Designing a minibinder against a Streptomyces tRNA adenosine deaminase

A protein surface that mixes acidic side chains, nonpolar patches and exposed backbone poses a chemical problem. Covering the nonpolar parts is favorable, but stripping water from the polar ones is costly unless they find new partners. The site considered here, on a tRNA adenosine deaminase from Streptomyces, is such a surface, and the binder is a helical protein of 70 residues. All structures and outcomes below are computed, and none has been confirmed by experiment.

Target sequence: MWAVTEHKNHRYAVAVTRRDDRWHCTRLDRTALTGLDEAIIAVRGDGTSGTVYGFFNADEAFFLVLRSTPAGTGLLLSDARAVHRHTLAAQVLDVLGTEAPDEDAPGPQPAGDLGIVADLGLSATGMQAVLDRPGALPHDQLLTIAERCGFAAEFERVRR

Starting binder sequence: VNRADFTPAERAAYGFIKRFLRVHDPALREEVHGLPLGPEEAVEYAAERLGPEKRAAFLRAVRRYRRRHA

The two are predicted to dock like this:
Amino acid sequence: MWAVTEHKNHRYAVAVTRRDDRWHCTRLDRTALTGLDEAIIAVRGDGTSGTVYGFFNADEAFFLVLRSTPAGTGLLLSDARAVHRHTLAAQVLDVLGTEAPDEDAPGPQPAGDLGIVADLGLSATGMQAVLDRPGALPHDQLLTIAERCGFAAEFERVRR
Amino acid sequence: VNRADFTPAERAAYGFIKRFLRVHDPALREEVHGLPLGPEEAVEYAAERLGPEKRAAFLRAVRRYRRRHA
């Protein structure tokens, strides 16, 4: 007999929007984690004309933040070392044009836009602090981001 | 369109080009997708139409991709 909360809550994708001072969060299908095209399409799947943010946890190996607008997509990869083992991370790094770090590089190696959620209330400096926190795993990091931006309650409700 | 005839390497390269454009210039991505271009032609077509900063980023990304898959 297992407790429901012990199982597999560390592979997920959540789309987040801010409309009329309210947060809207939607859990995305796990196929959104299979590749960058899949992630972008899933985040835009709501059909909103505004900005949509996607938050992806890849089995505690890394997180991805995606900021979708009609003009294009912003990306933040929590750890570029993930490119050596994960297709999604490799595709993100390809389009960012960033050198892949050595698999053995020390510490997390973030890539992309550290200010990706500045519009939601977490500055690039604040995001760097999230990424630098010793011992933090992607779920904890994403929850911290959601707390700092103010959508943590909705995020946790749909992520589960 | 000859995309059914792409080698696996061509299909992967073409996929990378479209992903870059989906992130950086979605309108141009649709334009490229609508033309019967192979991967090398798609690089040339996109490079000619991207703005200077995005073109430089694109060509760096293409060069890096080619090195990883040489």

Each design is made from the template, meaning the best binder so far, and is compared with it. Mutations are always in the binder.

What does V to D at position 23, in the first helix, do?

Prediction: The design ranks far lower than the template. Binder V23 rests against target T73, L75 and V95, and its backbone hydrogen-bonds to that of T73. With aspartate, the binder has no reliable placement on the target, probably because a charge is costly to bury among nonpolar side chains.

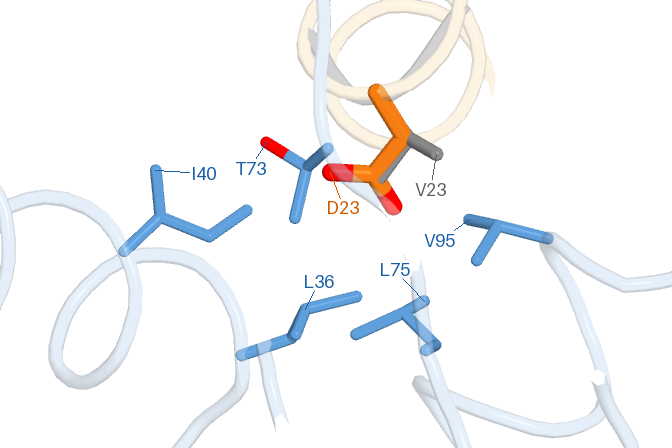
V to D at position 23 is overlaid on the template's pose, with the old side chain gray, the new one orange, and target L36, I40, T73, L75 and V95 blue. Throughout, dashed lines are the polar contacts of just the one model drawn; the discussion ignores those that don't recur across predictions.

What about combining F to M at position 20, V to R at position 23, R to Y at position 64 and R to N at position 68?

Prediction: Together they are expected to hurt greatly. In the template, F20 and V23 cover target V95, while R64 and R68 in the fourth helix form salt bridges with target E99 and D94, respectively. The new complex is too uncertain to interpret, and no single mutation can be blamed.

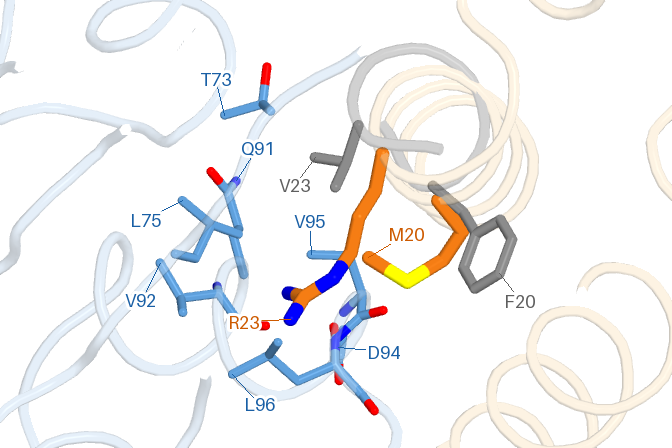
V to R at position 23 and F to M at position 20 are overlaid on the template's pose near target T73, L75 and V95.

How does H to I at position 24 fare?

Prediction: It ranks far lower. Binder H24, at the end of the first helix, hydrogen-bonds to the backbone of target V95. An isoleucine side chain cannot make that bond, which may be why no dependable binding arrangement emerges.

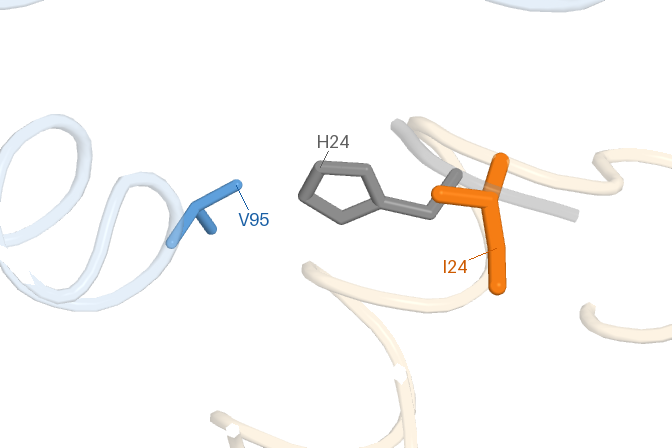
H to I at position 24 is shown beside target V95.

What follows from R to I at position 67, in the fourth helix?

Prediction: This mutation is expected to help greatly, and the design becomes the template. Binder R67 only grazes target E99, and I67 has no consistent target contact, although binder R22 now reaches target I41. These small shifts do not explain so large a gain.

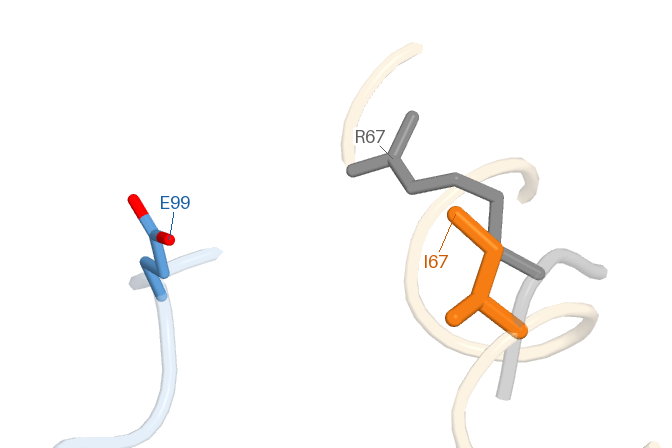
R to I at position 67 is shown with target E99.

How does R to N at position 64 compare?

Prediction: It ranks lower. In the current template, R64 lies against target G97 and E99. Asparagine hydrogen-bonds to the G97 backbone but gives up that packing, and binder R22 loses touch with target I41. The shorter side chain may cover this target loop less well in this setting.

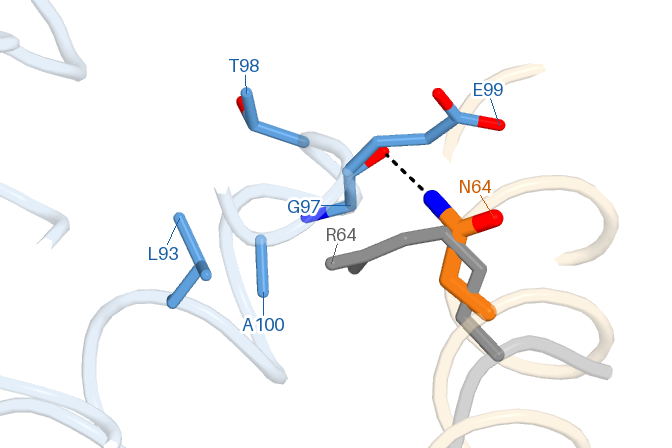
R to N at position 64 is shown near target G97, T98 and E99.

And R to E at position 64?

Prediction: Glutamate is expected to hurt badly. Where R64 leans on target G97 and E99, the mutant yields no trustworthy complex. Repulsion between the new negative charge and E99 is a plausible cause.

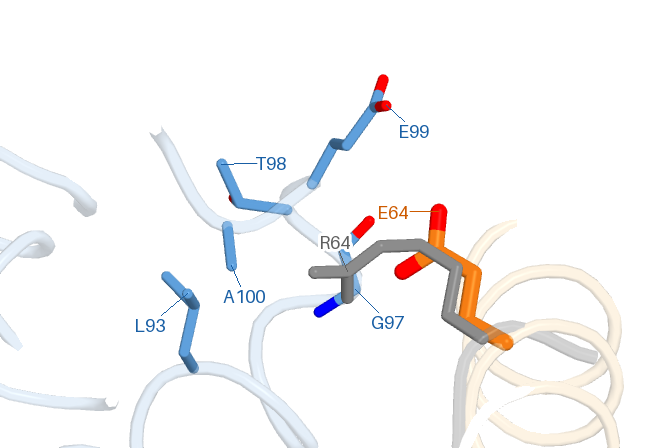
R to E at position 64 is shown near target G97, T98 and E99.

What is the effect of A to L at position 57, also in the fourth helix?

Prediction: The design ranks higher, so L57 joins I67 in the template. Alanine makes no lasting contact with the target, whereas leucine just reaches target L96. Extra nonpolar contact or a steadier helix could contribute, but so light a touch is weak evidence.

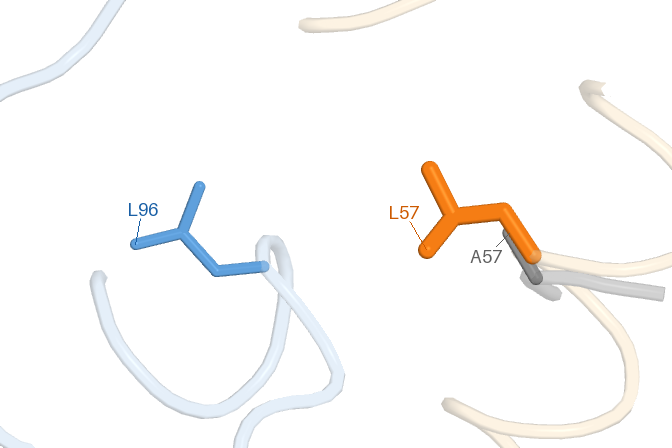
A to L at position 57 is shown beside target L96.

What happens with Y to W at position 65?

Prediction: The mutation is expected to hurt. Both rings sit against target D94 from the fourth helix, so the contacts leave the difference unexplained.

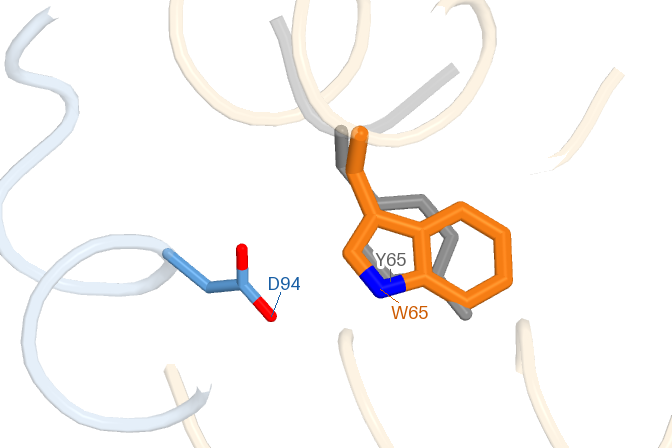
Y to W at position 65 is shown with target D94.

How does a design fare with R to F at position 60, R to M at position 64, R to M at position 68 and H to R at position 69?

Prediction: It ranks far lower. In the template, R64 hydrogen-bonds to the backbone of target G97, and R68 pairs with target D94 and bonds to the T98 backbone. Binder R60 and H69 only brush the target. The mutant has no convincing placement, perhaps because nonpolar side chains cannot replace those polar links, though the individual effects cannot be separated.

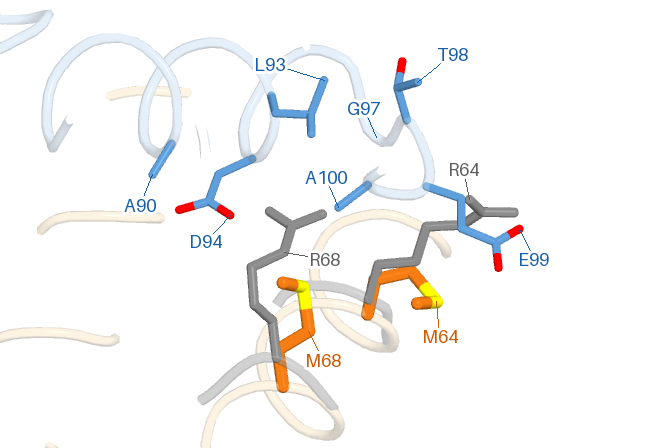
R to M at positions 64 and 68 is overlaid on the template's pose near target D94, G97, T98 and E99.

What does R to D at position 19, in the first helix, do?

Prediction: It is expected to hurt severely. Binder R19 forms a salt bridge with target D37 and lies along L36, Q91 and V95. Aspartate leaves the binder's position uncertain, probably because it is too short for that packing and repels D37.

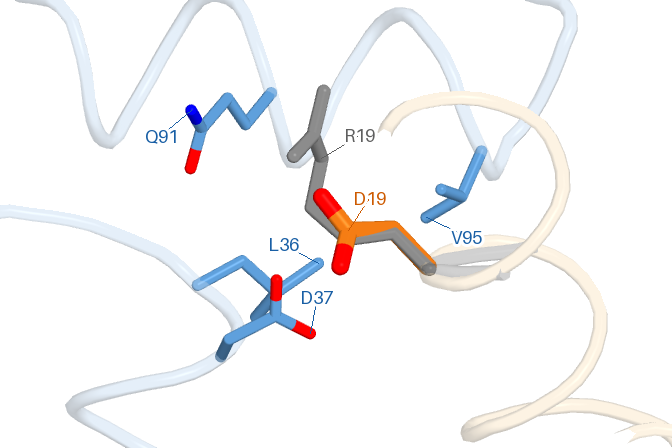
R to D at position 19 is overlaid on the template's pose among target L36, D37, Q91 and V95.

What about F to K at position 16, a helical turn earlier?

Prediction: Lysine ranks far lower. Binder F16 presses against target D94, but K16 hardly meets it despite their opposite charges. Binder R64 also loses its hydrogen bond to target G97. The ring seems to supply packing that a flexible, charged chain cannot.

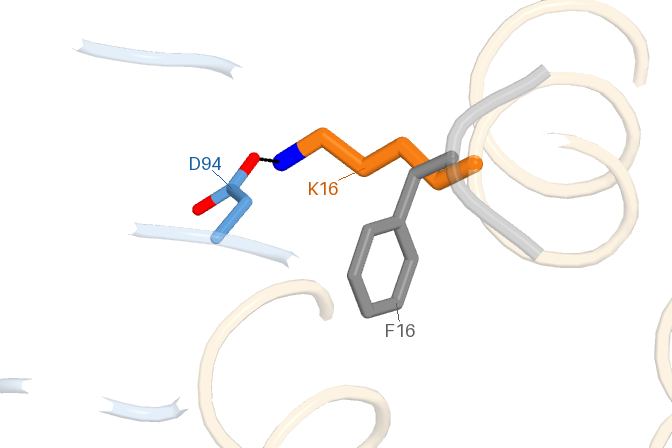
F to K at position 16 is shown beside target D94.

How does A to Y at position 61 turn out?

Prediction: The design ranks far lower. Binder A61, in the fourth helix, makes glancing contact with target D94 and G97. With tyrosine no reliable complex is modelled, suggesting that there is too little room for a large ring.

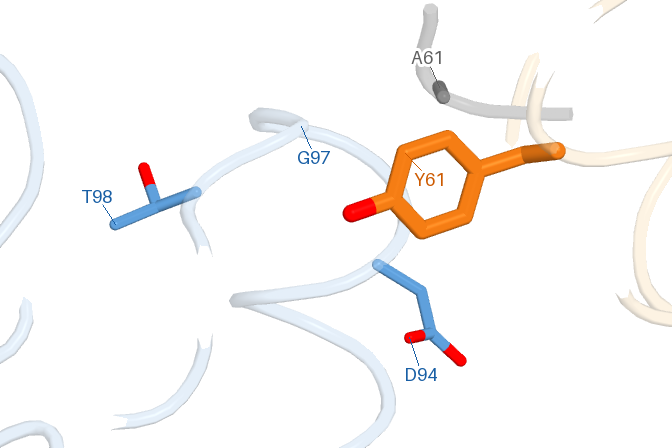
A to Y at position 61 is shown near target D94, G97 and T98.

What comes of Y to L at position 65?

Prediction: Leucine is expected to hurt. Binder Y65 rests on target D94, while L65 keeps no regular contact with the target. The smaller side chain probably lacks the ring's reach.

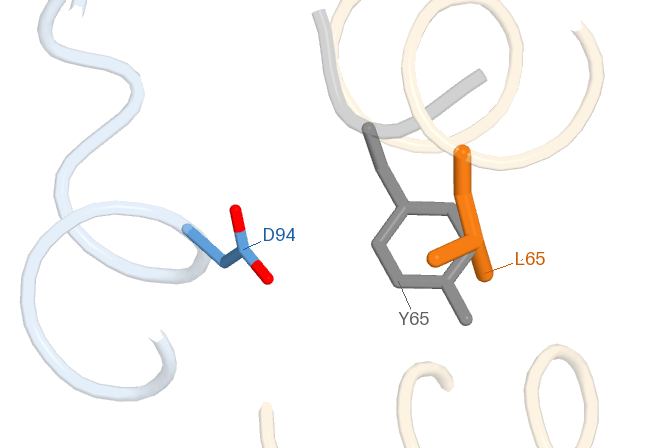
Y to L at position 65 is shown with target D94.

Where does R to Y at position 22, in the first helix, rank?

Prediction: It ranks far lower than the template. Binder R22 lies against target D37, I40 and I41 and forms a salt bridge with D37. Tyrosine still meets the isoleucines but loses D37 altogether, so its rigid ring may fit this target helix poorly.

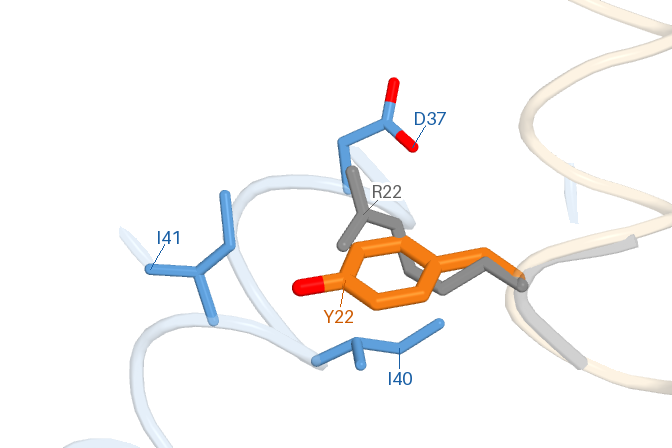
R to Y at position 22 is shown with target D37, I40 and I41.

What happens with F to A at position 16?

Prediction: This is expected to hurt greatly. The ring's contact with target D94 disappears. Binder R64 gains a salt bridge and Y65 a hydrogen bond to D94, but the salt bridges of binder R19 and R68 are lost, as is the bond from R64 to target G97. Such widespread change suggests that F16 helps seat both contacting helices.

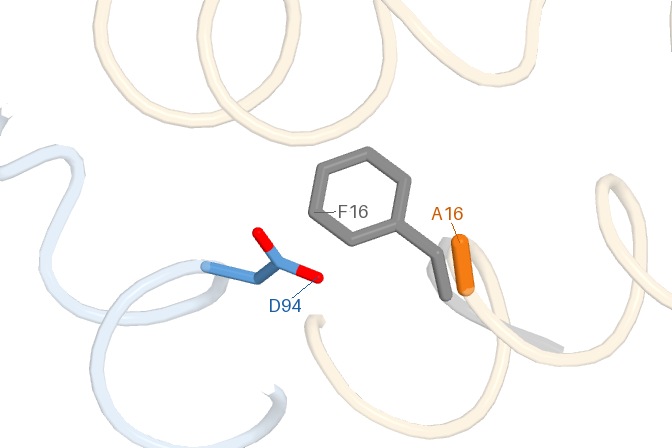
F to A at position 16 is shown beside target D94.

What results from R to L at position 22, G to T at position 38, R to N at position 64 and Y to W at position 65 together?

Prediction: The design ranks higher, and all four mutations enter the template. Binder L22 packs against target D37 and I40, giving up the salt bridge and the I41 contact. Binder N64 keeps a hydrogen bond to the target G97 backbone, W65 stays on target D94, and loop position 38 has no persistent target contact before or after.

The contacts do not account for the gain, and no one mutation can take the credit. N64 and W65 each rank lower when introduced alone, so either the other mutations outweigh them or their effects depend on context.

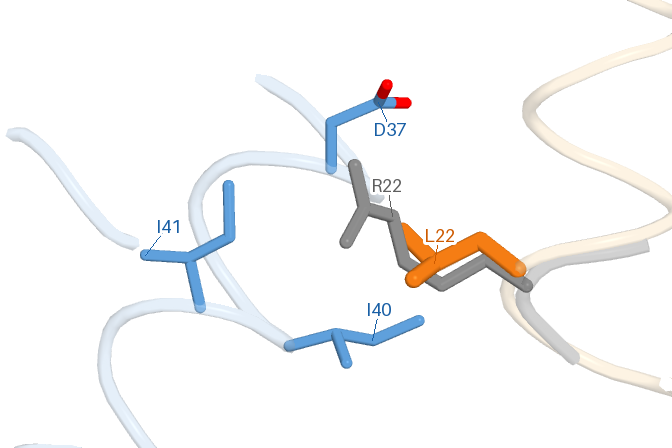
R to L at position 22 is shown with target D37, I40 and I41.

What does R to E at position 29, in the second helix, do?

Prediction: The design ranks about level with the template, which is retained. Binder R29 skims target D37, and glutamate drops that contact. Binder V23 gains packing with target T73, while R19 loses it with target L36 and V95, and L22 with D37. These shifts may be minor or may offset one another.

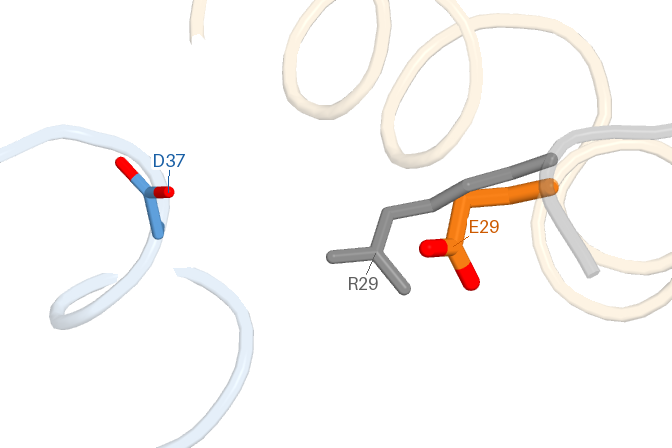
R to E at position 29 is shown near target D37.

How does H to S at position 24 fare?

Prediction: Serine is expected to hurt. The hydrogen bond to the target V95 backbone gives way to faint contact with target A71, and binder V23 no longer rests on V95. Serine can form hydrogen bonds but is probably too short to make this one.

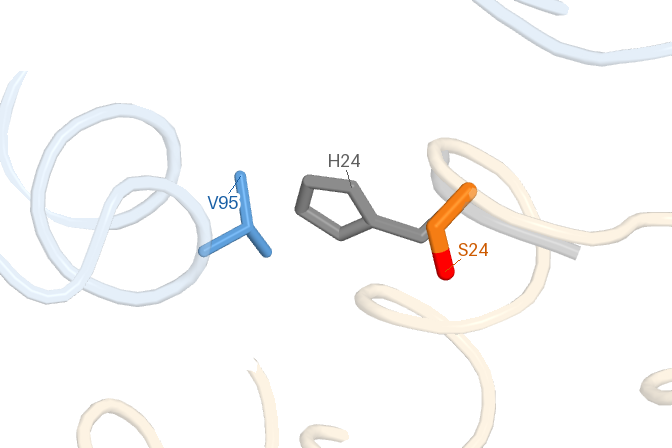
H to S at position 24 is shown beside target V95.

The best design overall ranks far higher than the start, and its interface is predicted with confidence. It carries R to L at position 22, G to T at position 38, A to L at position 57, R to N at position 64, Y to W at position 65 and R to I at position 67.

Final binder sequence: VNRADFTPAERAAYGFIKRFLLVHDPALREEVHGLPLTPEEAVEYAAERLGPEKRALFLRAVRNWRIRHA

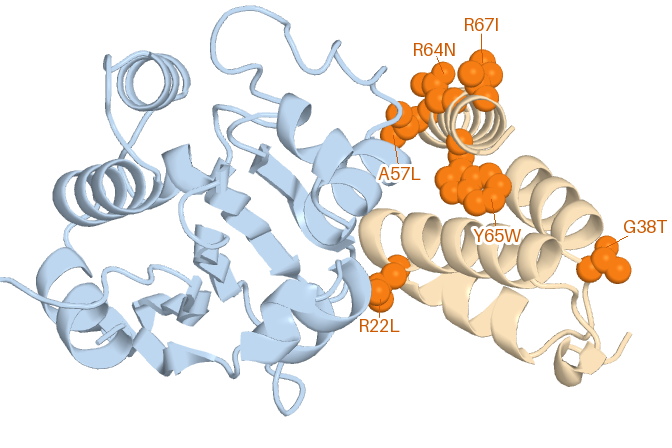
The whole final complex is shown with the target pale blue, the binder pale orange and the side chains that differ from the start as orange spheres.

What, then, does this target want from a binder? Along the binder's first helix, the predictions favor an aromatic ring at position 16 against target D94, a long positive side chain at 19 beside target D37, a compact nonpolar one at 23 against target L75 and V95, and histidine at 24 to reach the V95 backbone. Binder F20 and P26 add packing, though neither is varied alone. Position 22 accepts arginine or, in the final combination, leucine.

Along the fourth helix, the favored design offers hydrogen bonds from R60 and N64 to the target G97 backbone, and meets target D94 with a ring at 65 and a salt bridge from R68. The predictions also prefer a small residue at 61, leucine at 57 and isoleucine at 67, despite little or no direct contact. They argue against acidic side chains at 19, 23 and 64, tyrosine at 22 or 61, and giving up the ring at 16 or the hydrogen bond at 24.